# Substitutions in a minibinder against a ZPR1-type zinc finger protein

The target is a zinc finger ZPR1-type domain-containing protein from Sulfolobaceae.

Target sequence: MSEPKLLYEGKHICPVCHKETLVIKEYVYEAPKVGKLELSVWECENCGFRVRDVKPFETLTPIKLEYKIETENDLNTIVYRSAFASLIIPELGVEITAGSAYQGIITTVEGILEIIIDQINECNEKTCKDIFEAKEGKKPFTLIIEDPSGLSFIQSEKVVIKKLDNSTQP

Starting binder sequence: PSRKERYREAARQAREAKAALARAKAKAKTKRIPNKGGTVLVIYESRREEILALQERIKGLESLMMALQ

Predicted starting complex, target first:
Amino acid sequence: MSEPKLLYEGKHICPVCHKETLVIKEYVYEAPKVGKLELSVWECENCGFRVRDVKPFETLTPIKLEYKIETENDLNTIVYRSAFASLIIPELGVEITAGSAYQGIITTVEGILEIIIDQINECNEKTCKDIFEAKEGKKPFTLIIEDPSGLSFIQSEKVVIKKLDNSTQP
Amino acid sequence: PSRKERYREAARQAREAKAALARAKAKAKTKRIPNKGGTVLVIYESRREEILALQERIKGLESLMMALQ
């Protein structure tokens, strides 16, 4: 008899209501004839935000996600960046490289900009004008996620999903 | 030219643009800010217009390839 094995349970800040009431549980399950599956169950106890996702555990299908931020509403789009993914915003001249990162991040597009702002010493409206304008919806930009694991997603119907070519050859 | 020939040419140009992008990034002045999670924030302080133009060219070529399939 095979039961899902709980790998992680914790409370996180909900990307919708911003309270620390998002319960994230992750399981691995050996399904007959299908193989290992990863189950992610997220539920916010305050606002009812919920995500349920099932993926094959063998997730080494590299993907590239491209998402254009054109309106202020696009800043609210939910983004999951897996631990293996790099994140690129060409218009702002910034990248977040995957390295020995522990864990993915779930947040909004705006939340990604906040993370970048927080990492730059003394980053304000004068010293980081482009990033603050982007955060306020005044500057269009493109969010690119390159993920060799295939686990990342952007929760929007207009995201462009491409095959990531990892054979980078001279 | 046939659809297959146009696809192959777009793919060749995309590979050249990706190689040019990698070279431009390697030559650019950068500021690298590591965080405790093991990721590194990279800020390009030079060649930003060149890098942006190459990214847009790659995006266009990849869109063309998708349309030609």

All structures and binding outcomes here are computed predictions, not measurements.

## 1. p.Ile33Val/p.Glu62Asp

Against the starting binder, our initial baseline, p.Ile33Val/p.Glu62Asp is predicted to bind far more weakly. Originally, binder Ile33 in strand 1 touches target Ile120, while binder Glu62 in helix 2 forms salt bridges with target Lys64 and Lys162. Both substitutions preserve chemistry but shorten reach. That may matter, but the variant cannot be placed reliably, and neither change is isolated.

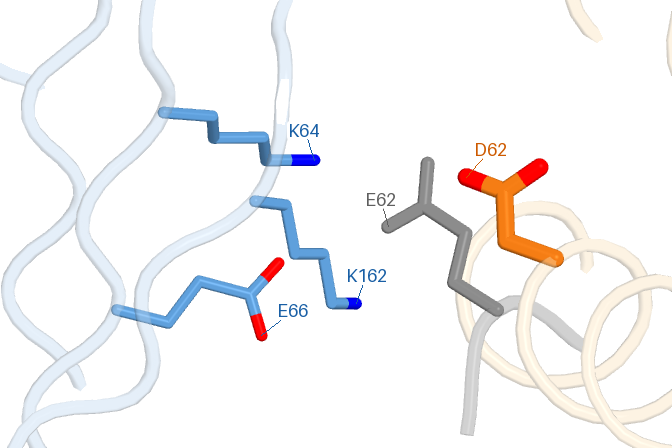
Binder p.Glu62Asp, old side chain gray and new orange, with target Lys64, Glu66 and Lys162 in blue. These views use one predicted model apiece and draw its polar contacts as dashes; the description keeps to bonds found in a majority of the models.

## 2. p.Val40Met/p.Leu41Tyr

With p.Val40Met/p.Leu41Tyr in strand 2, the modelled interface deteriorates sharply. In the baseline, binder Val40 pairs its backbone with target Thr97, and binder Leu41 nestles against target Ile116, Gln119 and Ile120. Tyrosine may be too bulky for that helical surface, though no dependable complex emerges to show this.

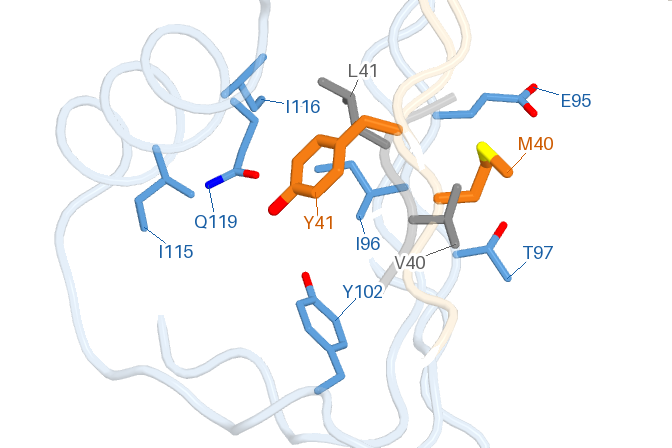
Binder p.Val40Met/p.Leu41Tyr with target Thr97, Ile116 and Gln119.

## 3. p.Thr39Gln

The strand 2 substitution p.Thr39Gln is predicted to boost binding and enters the baseline. Glutamine keeps threonine's contact with target Ile96 and also reaches target Tyr102, plausibly through its extra length. Elsewhere, binder Lys31 gains a salt bridge to target Glu125 and binder Ile43 meets target Thr127, although binder Glu45 approaches the like-charged Glu125.

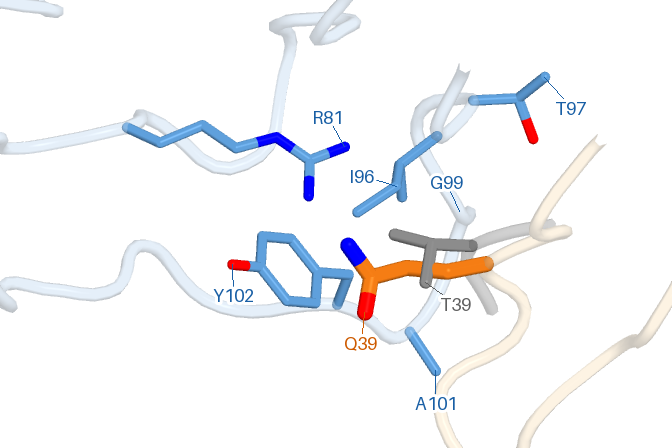
Binder p.Thr39Gln with target Arg81, Ile96 and Tyr102.

## 4. p.Arg15Gly/p.Lys31Thr

Predicted binding is essentially unchanged by p.Arg15Gly/p.Lys31Thr, so the baseline stands. Binder position 15, in helix 1, has no lasting target contact as either residue. Threonine at strand 1 position 31 gives up the salt bridge to target Glu125, but the repulsive approach of binder Glu45 also disappears, perhaps offsetting the loss.

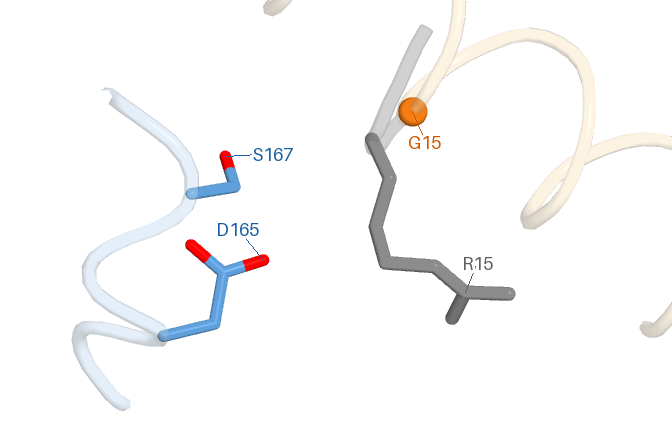
Binder p.Arg15Gly with target Asp165 and Ser167.

## 5. p.Leu41Phe

The calculation disfavors p.Leu41Phe. The ring retains target Ile116 and Gln119 and adds Ile96 and Ile115, but loses Ile120. Nearby, binder Ile33 loses a backbone hydrogen bond to target Gln119, and binder Ile43 shifts from target Thr127 to Val94. A larger side chain can apparently broaden its own contacts while unsettling its neighbors.

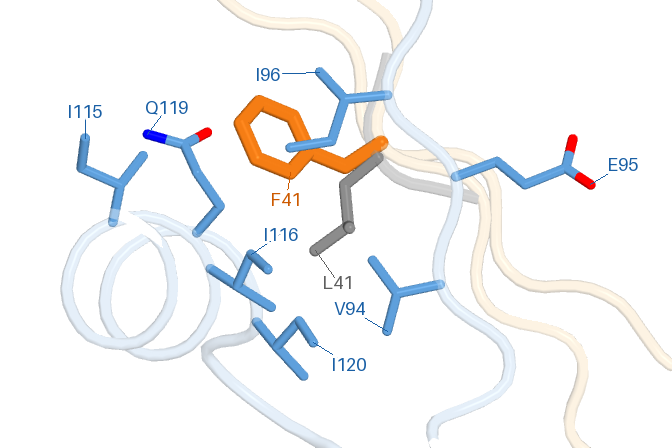
Binder p.Leu41Phe with target Ile96, Ile115, Ile116, Gln119 and Ile120.

## 6. p.Val40Thr/p.Gln55Tyr

The variant p.Val40Thr/p.Gln55Tyr is predicted to bind more tightly and becomes the baseline. Binder Thr40 preserves valine's backbone bonding to target Thr97. In helix 2, binder Tyr55 covers target Ile88, Pro90 and Ile144, where glutamine met only Pro90. An aromatic ring on this hydrophobic patch is a plausible explanation, though the substitutions are not tested separately.

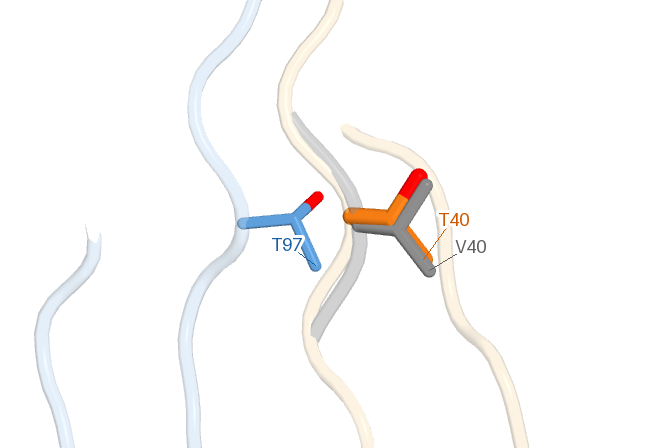
Binder p.Val40Thr with target Thr97.

## 7. p.Lys25Tyr/p.Asn35His

Together, p.Lys25Tyr/p.Asn35His are predicted to diminish binding. Binder position 25 in helix 1 trades a salt bridge with target Glu95 for a glancing touch on Ile88. In strand 1, binder His35 stays against target Gln119 and adds a hydrogen bond, but binder Ile33 loses its hold there. Binder Tyr55 also leaves target Ile88. These losses may outweigh the gains.

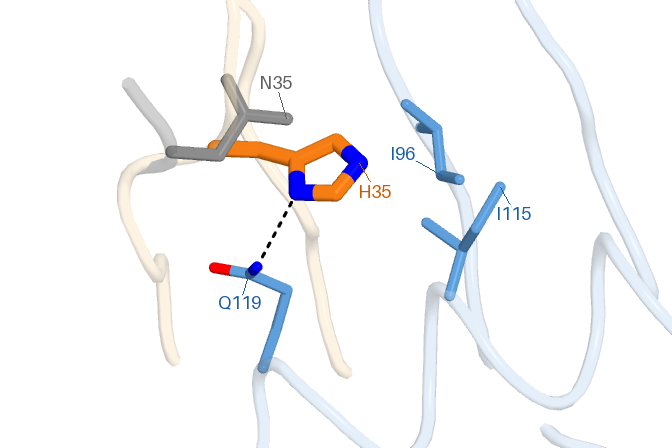
Binder p.Asn35His with target Ile96, Ile115 and Gln119.

## 8. p.Asn35Lys/p.Gln39Tyr

The pair p.Asn35Lys/p.Gln39Tyr is strongly disfavored by the calculation. In the baseline, binder Asn35 rests on target Gln119, while binder Gln39 touches target Ile96 and now hydrogen-bonds to Arg81. Added charge and a rigid ring might fit poorly here, but without a trustworthy bound structure the cause remains open.

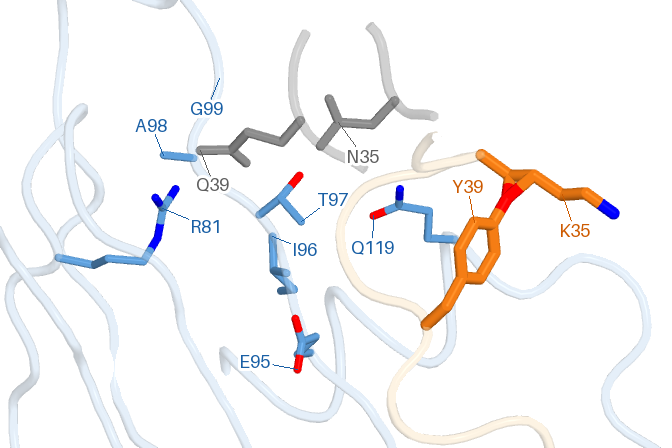
Binder p.Asn35Lys/p.Gln39Tyr laid onto the baseline pose, with target Arg81, Ile96 and Gln119.

## 9. p.Lys18Thr/p.Tyr55Leu

The modelled interface deteriorates with p.Lys18Thr/p.Tyr55Leu. Binder position 18 in helix 1 loses only a faint contact with target Asp165. Binder Leu55 still touches target Ile88 and Pro90 but misses Ile144, and binder Leu52 slips off target Glu91. Leucine may be too small to span the patch, although both substitutions could contribute.

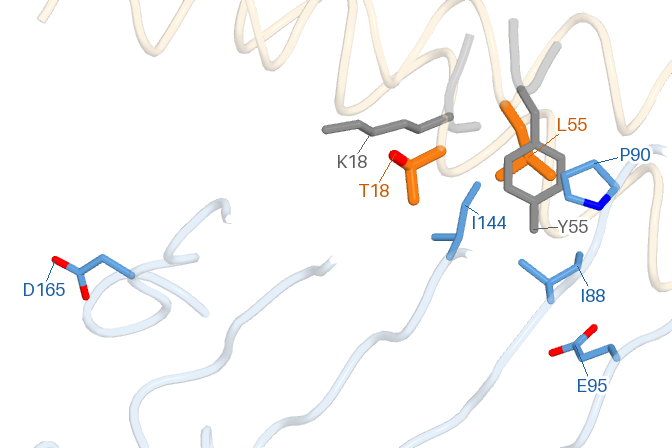
Binder p.Lys18Thr/p.Tyr55Leu with target Ile88, Pro90, Ile144 and Asp165.

## 10. p.Val42Ile/p.Leu52Arg

With p.Val42Ile/p.Leu52Arg, predicted binding holds roughly steady, and the baseline is retained. Binder position 42 in strand 2 keeps its backbone pairing with target Glu95 while its packing moves from Glu95 to Thr97. In helix 2, binder Arg52 lies against target Pro90 and Glu91 as leucine does, perhaps using its hydrocarbon stem.

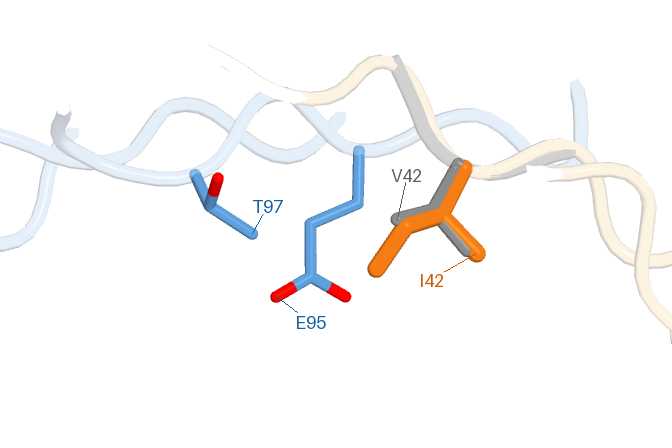
Binder p.Val42Ile with target Glu95 and Thr97.

## 11. p.Asn35Met/p.Lys59Met

The calculation favors p.Asn35Met/p.Lys59Met, and both substitutions join the baseline. Binder Met35 adds target Ile96 to the existing Gln119 contact. In helix 2, where binder Lys59 only grazes target Glu66 and Lys162, methionine settles against Glu66, Thr142 and Ile144, with a backbone hydrogen bond to Lys162. Flexible nonpolar chains seem to suit these surfaces, though their separate effects are unknown.

Binder Gly37 also gains backbone pairing with target Ser100 and Ala101, while binder Ile33 and Leu41 lose contact with target Ile120.

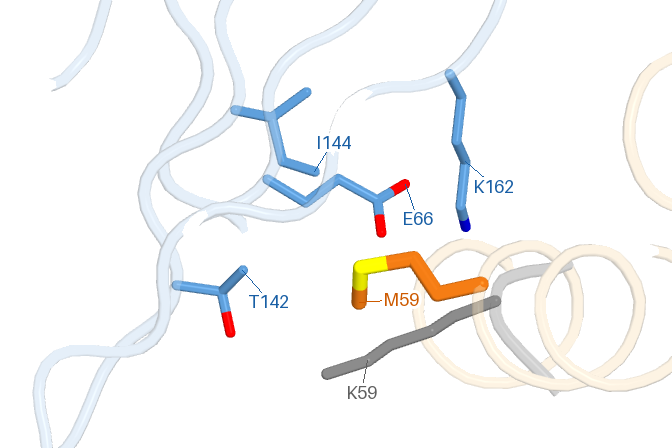
Binder p.Lys59Met with target Glu66, Thr142, Ile144 and Lys162.

## 12. p.Arg48Asn/p.Leu52Glu

In helix 2, p.Arg48Asn/p.Leu52Glu makes little difference to predicted binding and is not kept. Binder Arg48 hydrogen-bonds to target Glu91, Leu92 and Thr127 and forms a salt bridge with Asp130, whereas asparagine merely brushes target Gly93. Binder Glu52 keeps leucine's packing but puts negative charge beside target Glu91. Although binder Ile33 regains target Ile120, the contacts do not explain this tolerance.

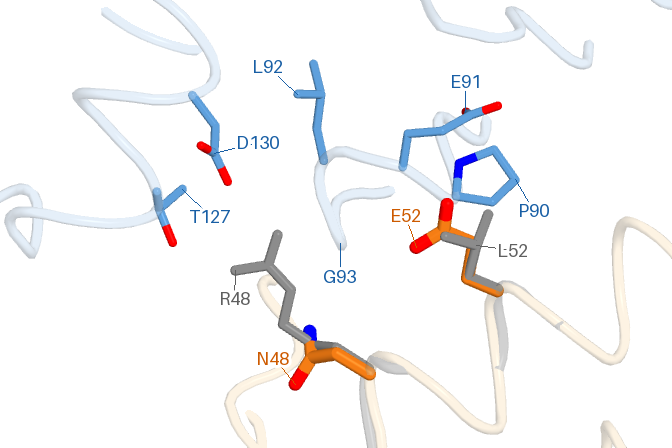
Binder p.Arg48Asn/p.Leu52Glu with target Pro90, Glu91, Thr127 and Asp130.

## 13. p.Thr40Leu

The p.Thr40Leu variant is predicted to bind about as tightly as the baseline, which stays. Leucine preserves the backbone bonding to target Thr97 and adds packing against it. Main-chain pairing is available to most residues, which probably explains the latitude here.

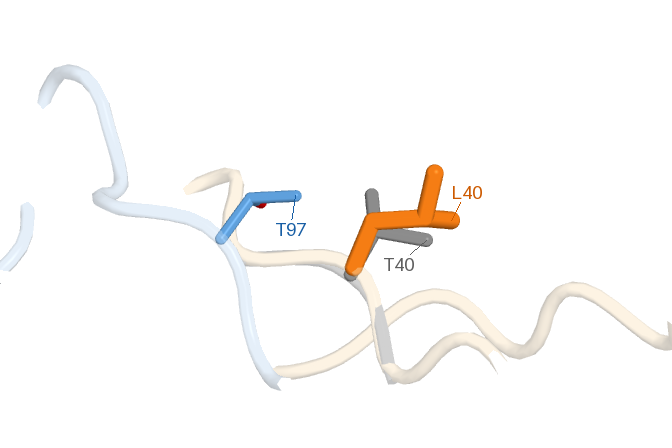
Binder p.Thr40Leu with target Thr97.

## 14. p.Gly38Tyr/p.Gln39Phe

In strand 2, p.Gly38Tyr/p.Gln39Phe is predicted to diminish binding greatly. Binder Gly38 skims the target loop from Ala98 to Ser100, where a ring may lack room, and phenylalanine cannot reproduce the side-chain hydrogen bonding of binder Gln39, whose partner is target Arg81. Both explanations are tentative because the variant's placement is uncertain.

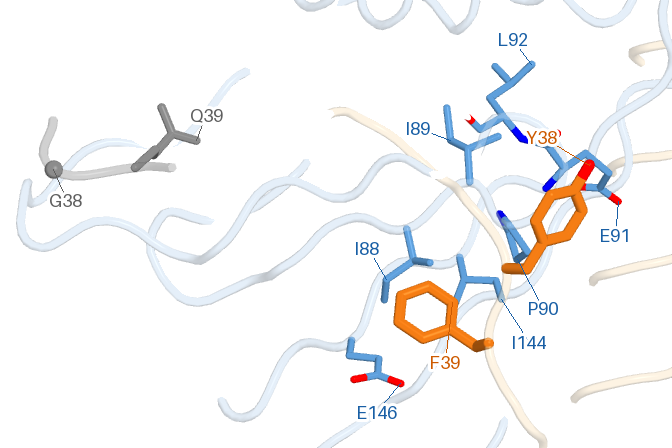
Binder p.Gly38Tyr/p.Gln39Phe laid onto the baseline pose, with target Ile88, Pro90 and Ile144.

## 15. p.Val42His

The calculation is largely indifferent to p.Val42His, so valine remains. Histidine keeps the backbone pairing and packing with target Glu95 and adds packing and a hydrogen bond to Thr97. Meanwhile, binder Thr40 loses a hydrogen bond to target Thr97 and binder Tyr44 loses packing on target Glu95, suggesting an even exchange.

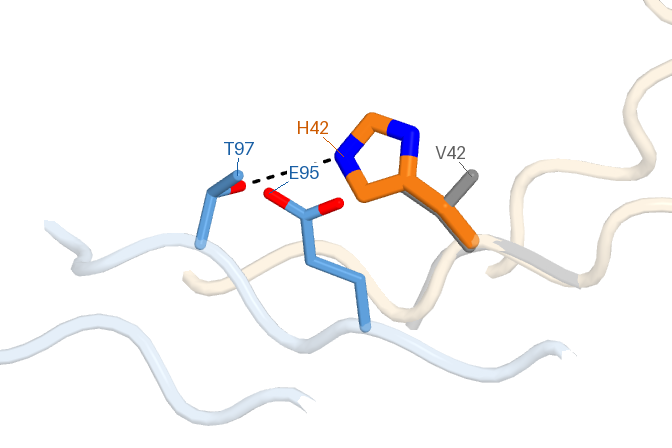
Binder p.Val42His with target Glu95 and Thr97.

## 16. p.Gly37Leu/p.Val42Tyr

With p.Gly37Leu/p.Val42Tyr, the modelled interface is comparable to the baseline's, and neither substitution is adopted. Binder Leu37, in a loop, keeps the backbone bond to target Ser100 but exchanges the one to Ala101 for packing. Binder Tyr42 retains backbone pairing with target Glu95 and leans on Thr97, again suggesting that the main chain matters most there.

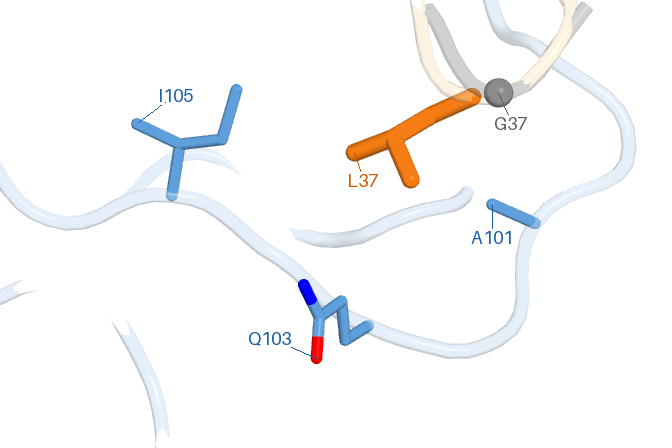
Binder p.Gly37Leu with target Ala101, Gln103 and Ile105.

## 17. p.Leu41His/p.Arg48Lys

The variant p.Leu41His/p.Arg48Lys is predicted to bind much more weakly. Where leucine meets target Ile116 and Gln119, binder His41 also pushes a polar ring against target Ile96 and Ile115. Binder Lys48 sustains none of arginine's contacts. Since variant 12 tolerates losing that arginine, histidine among hydrophobic residues is the likelier cause, though it is not tested alone.

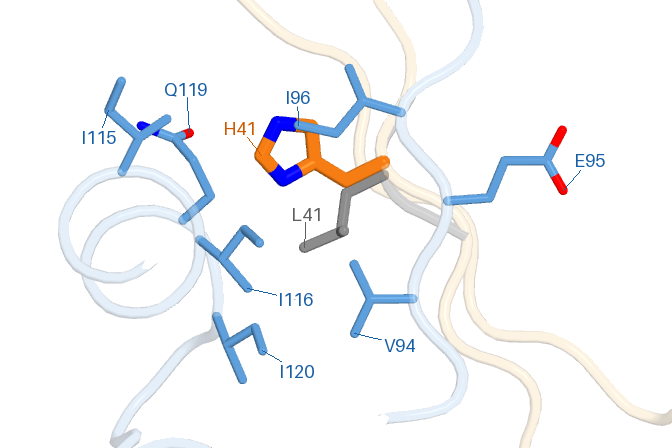
Binder p.Leu41His with target Ile96, Ile115, Ile116 and Gln119.

## 18. p.Gly37Gln/p.Glu62Ala

The combination p.Gly37Gln/p.Glu62Ala is disfavored by the calculation. Binder Gln37 contacts target Ser100 and Ala101 much as the tolerated leucine does. Binder Ala62 still touches target Lys162 but forfeits the salt bridges to Lys64 and Lys162. Those bridges may be worth more than relief from the like charge of target Glu66.

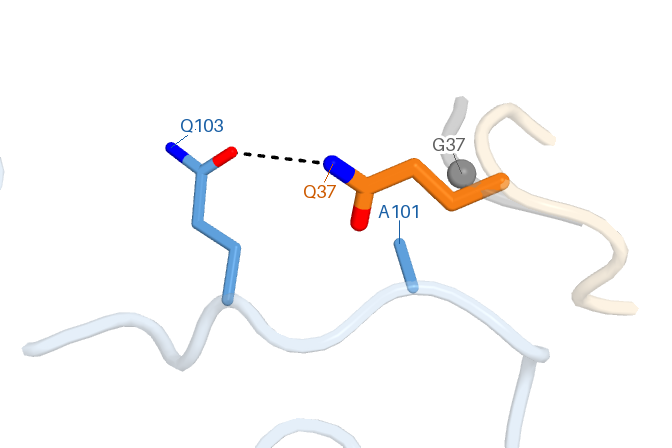
Binder p.Gly37Gln with target Ala101 and Gln103.

## The resulting design and what the target wants

The best design is variant 11, carrying p.Asn35Met/p.Thr39Gln/p.Val40Thr/p.Gln55Tyr/p.Lys59Met. It has a confidently modelled interface and is predicted to bind far more tightly than the start.

Final sequence: PSRKERYREAARQAREAKAALARAKAKAKTKRIPMKGGQTLVIYESRREEILALYERIMGLESLMMALQ

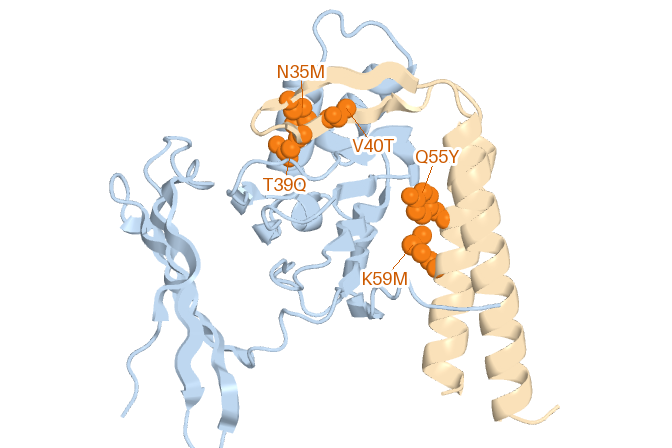
The final complex, target pale blue and binder pale orange, with side chains that differ from the start as orange spheres.

The predictions favor a binder strand whose positions 40, 42 and 44 pair through the backbone with target Thr97, Glu95 and Gly93. Side chains at binder positions 40 and 42 can vary. Position 41 appears to prefer a medium aliphatic residue, leucine, against the target helix, and position 39 a long polar one, glutamine, near target Arg81 and Ile96.

Around that strand, the favored combinations supply nonpolar coverage: binder Met35 on target Ile96, binder Tyr55 across target Ile88, Pro90 and Ile144, and binder Met59 on target Thr142 and Ile144. They also retain complementary charges, with binder Lys25 facing target Glu95 and binder Glu62 facing target Lys64 and Lys162. The contacts of binder Arg48 appear more dispensable.

The predictions argue against rings at binder positions 38, 39 and 41, a smaller residue at 55, removing the charge at 25, and shortening or neutralizing the acid at 62. Apart from phenylalanine at 41, these cautions all rest on paired substitutions.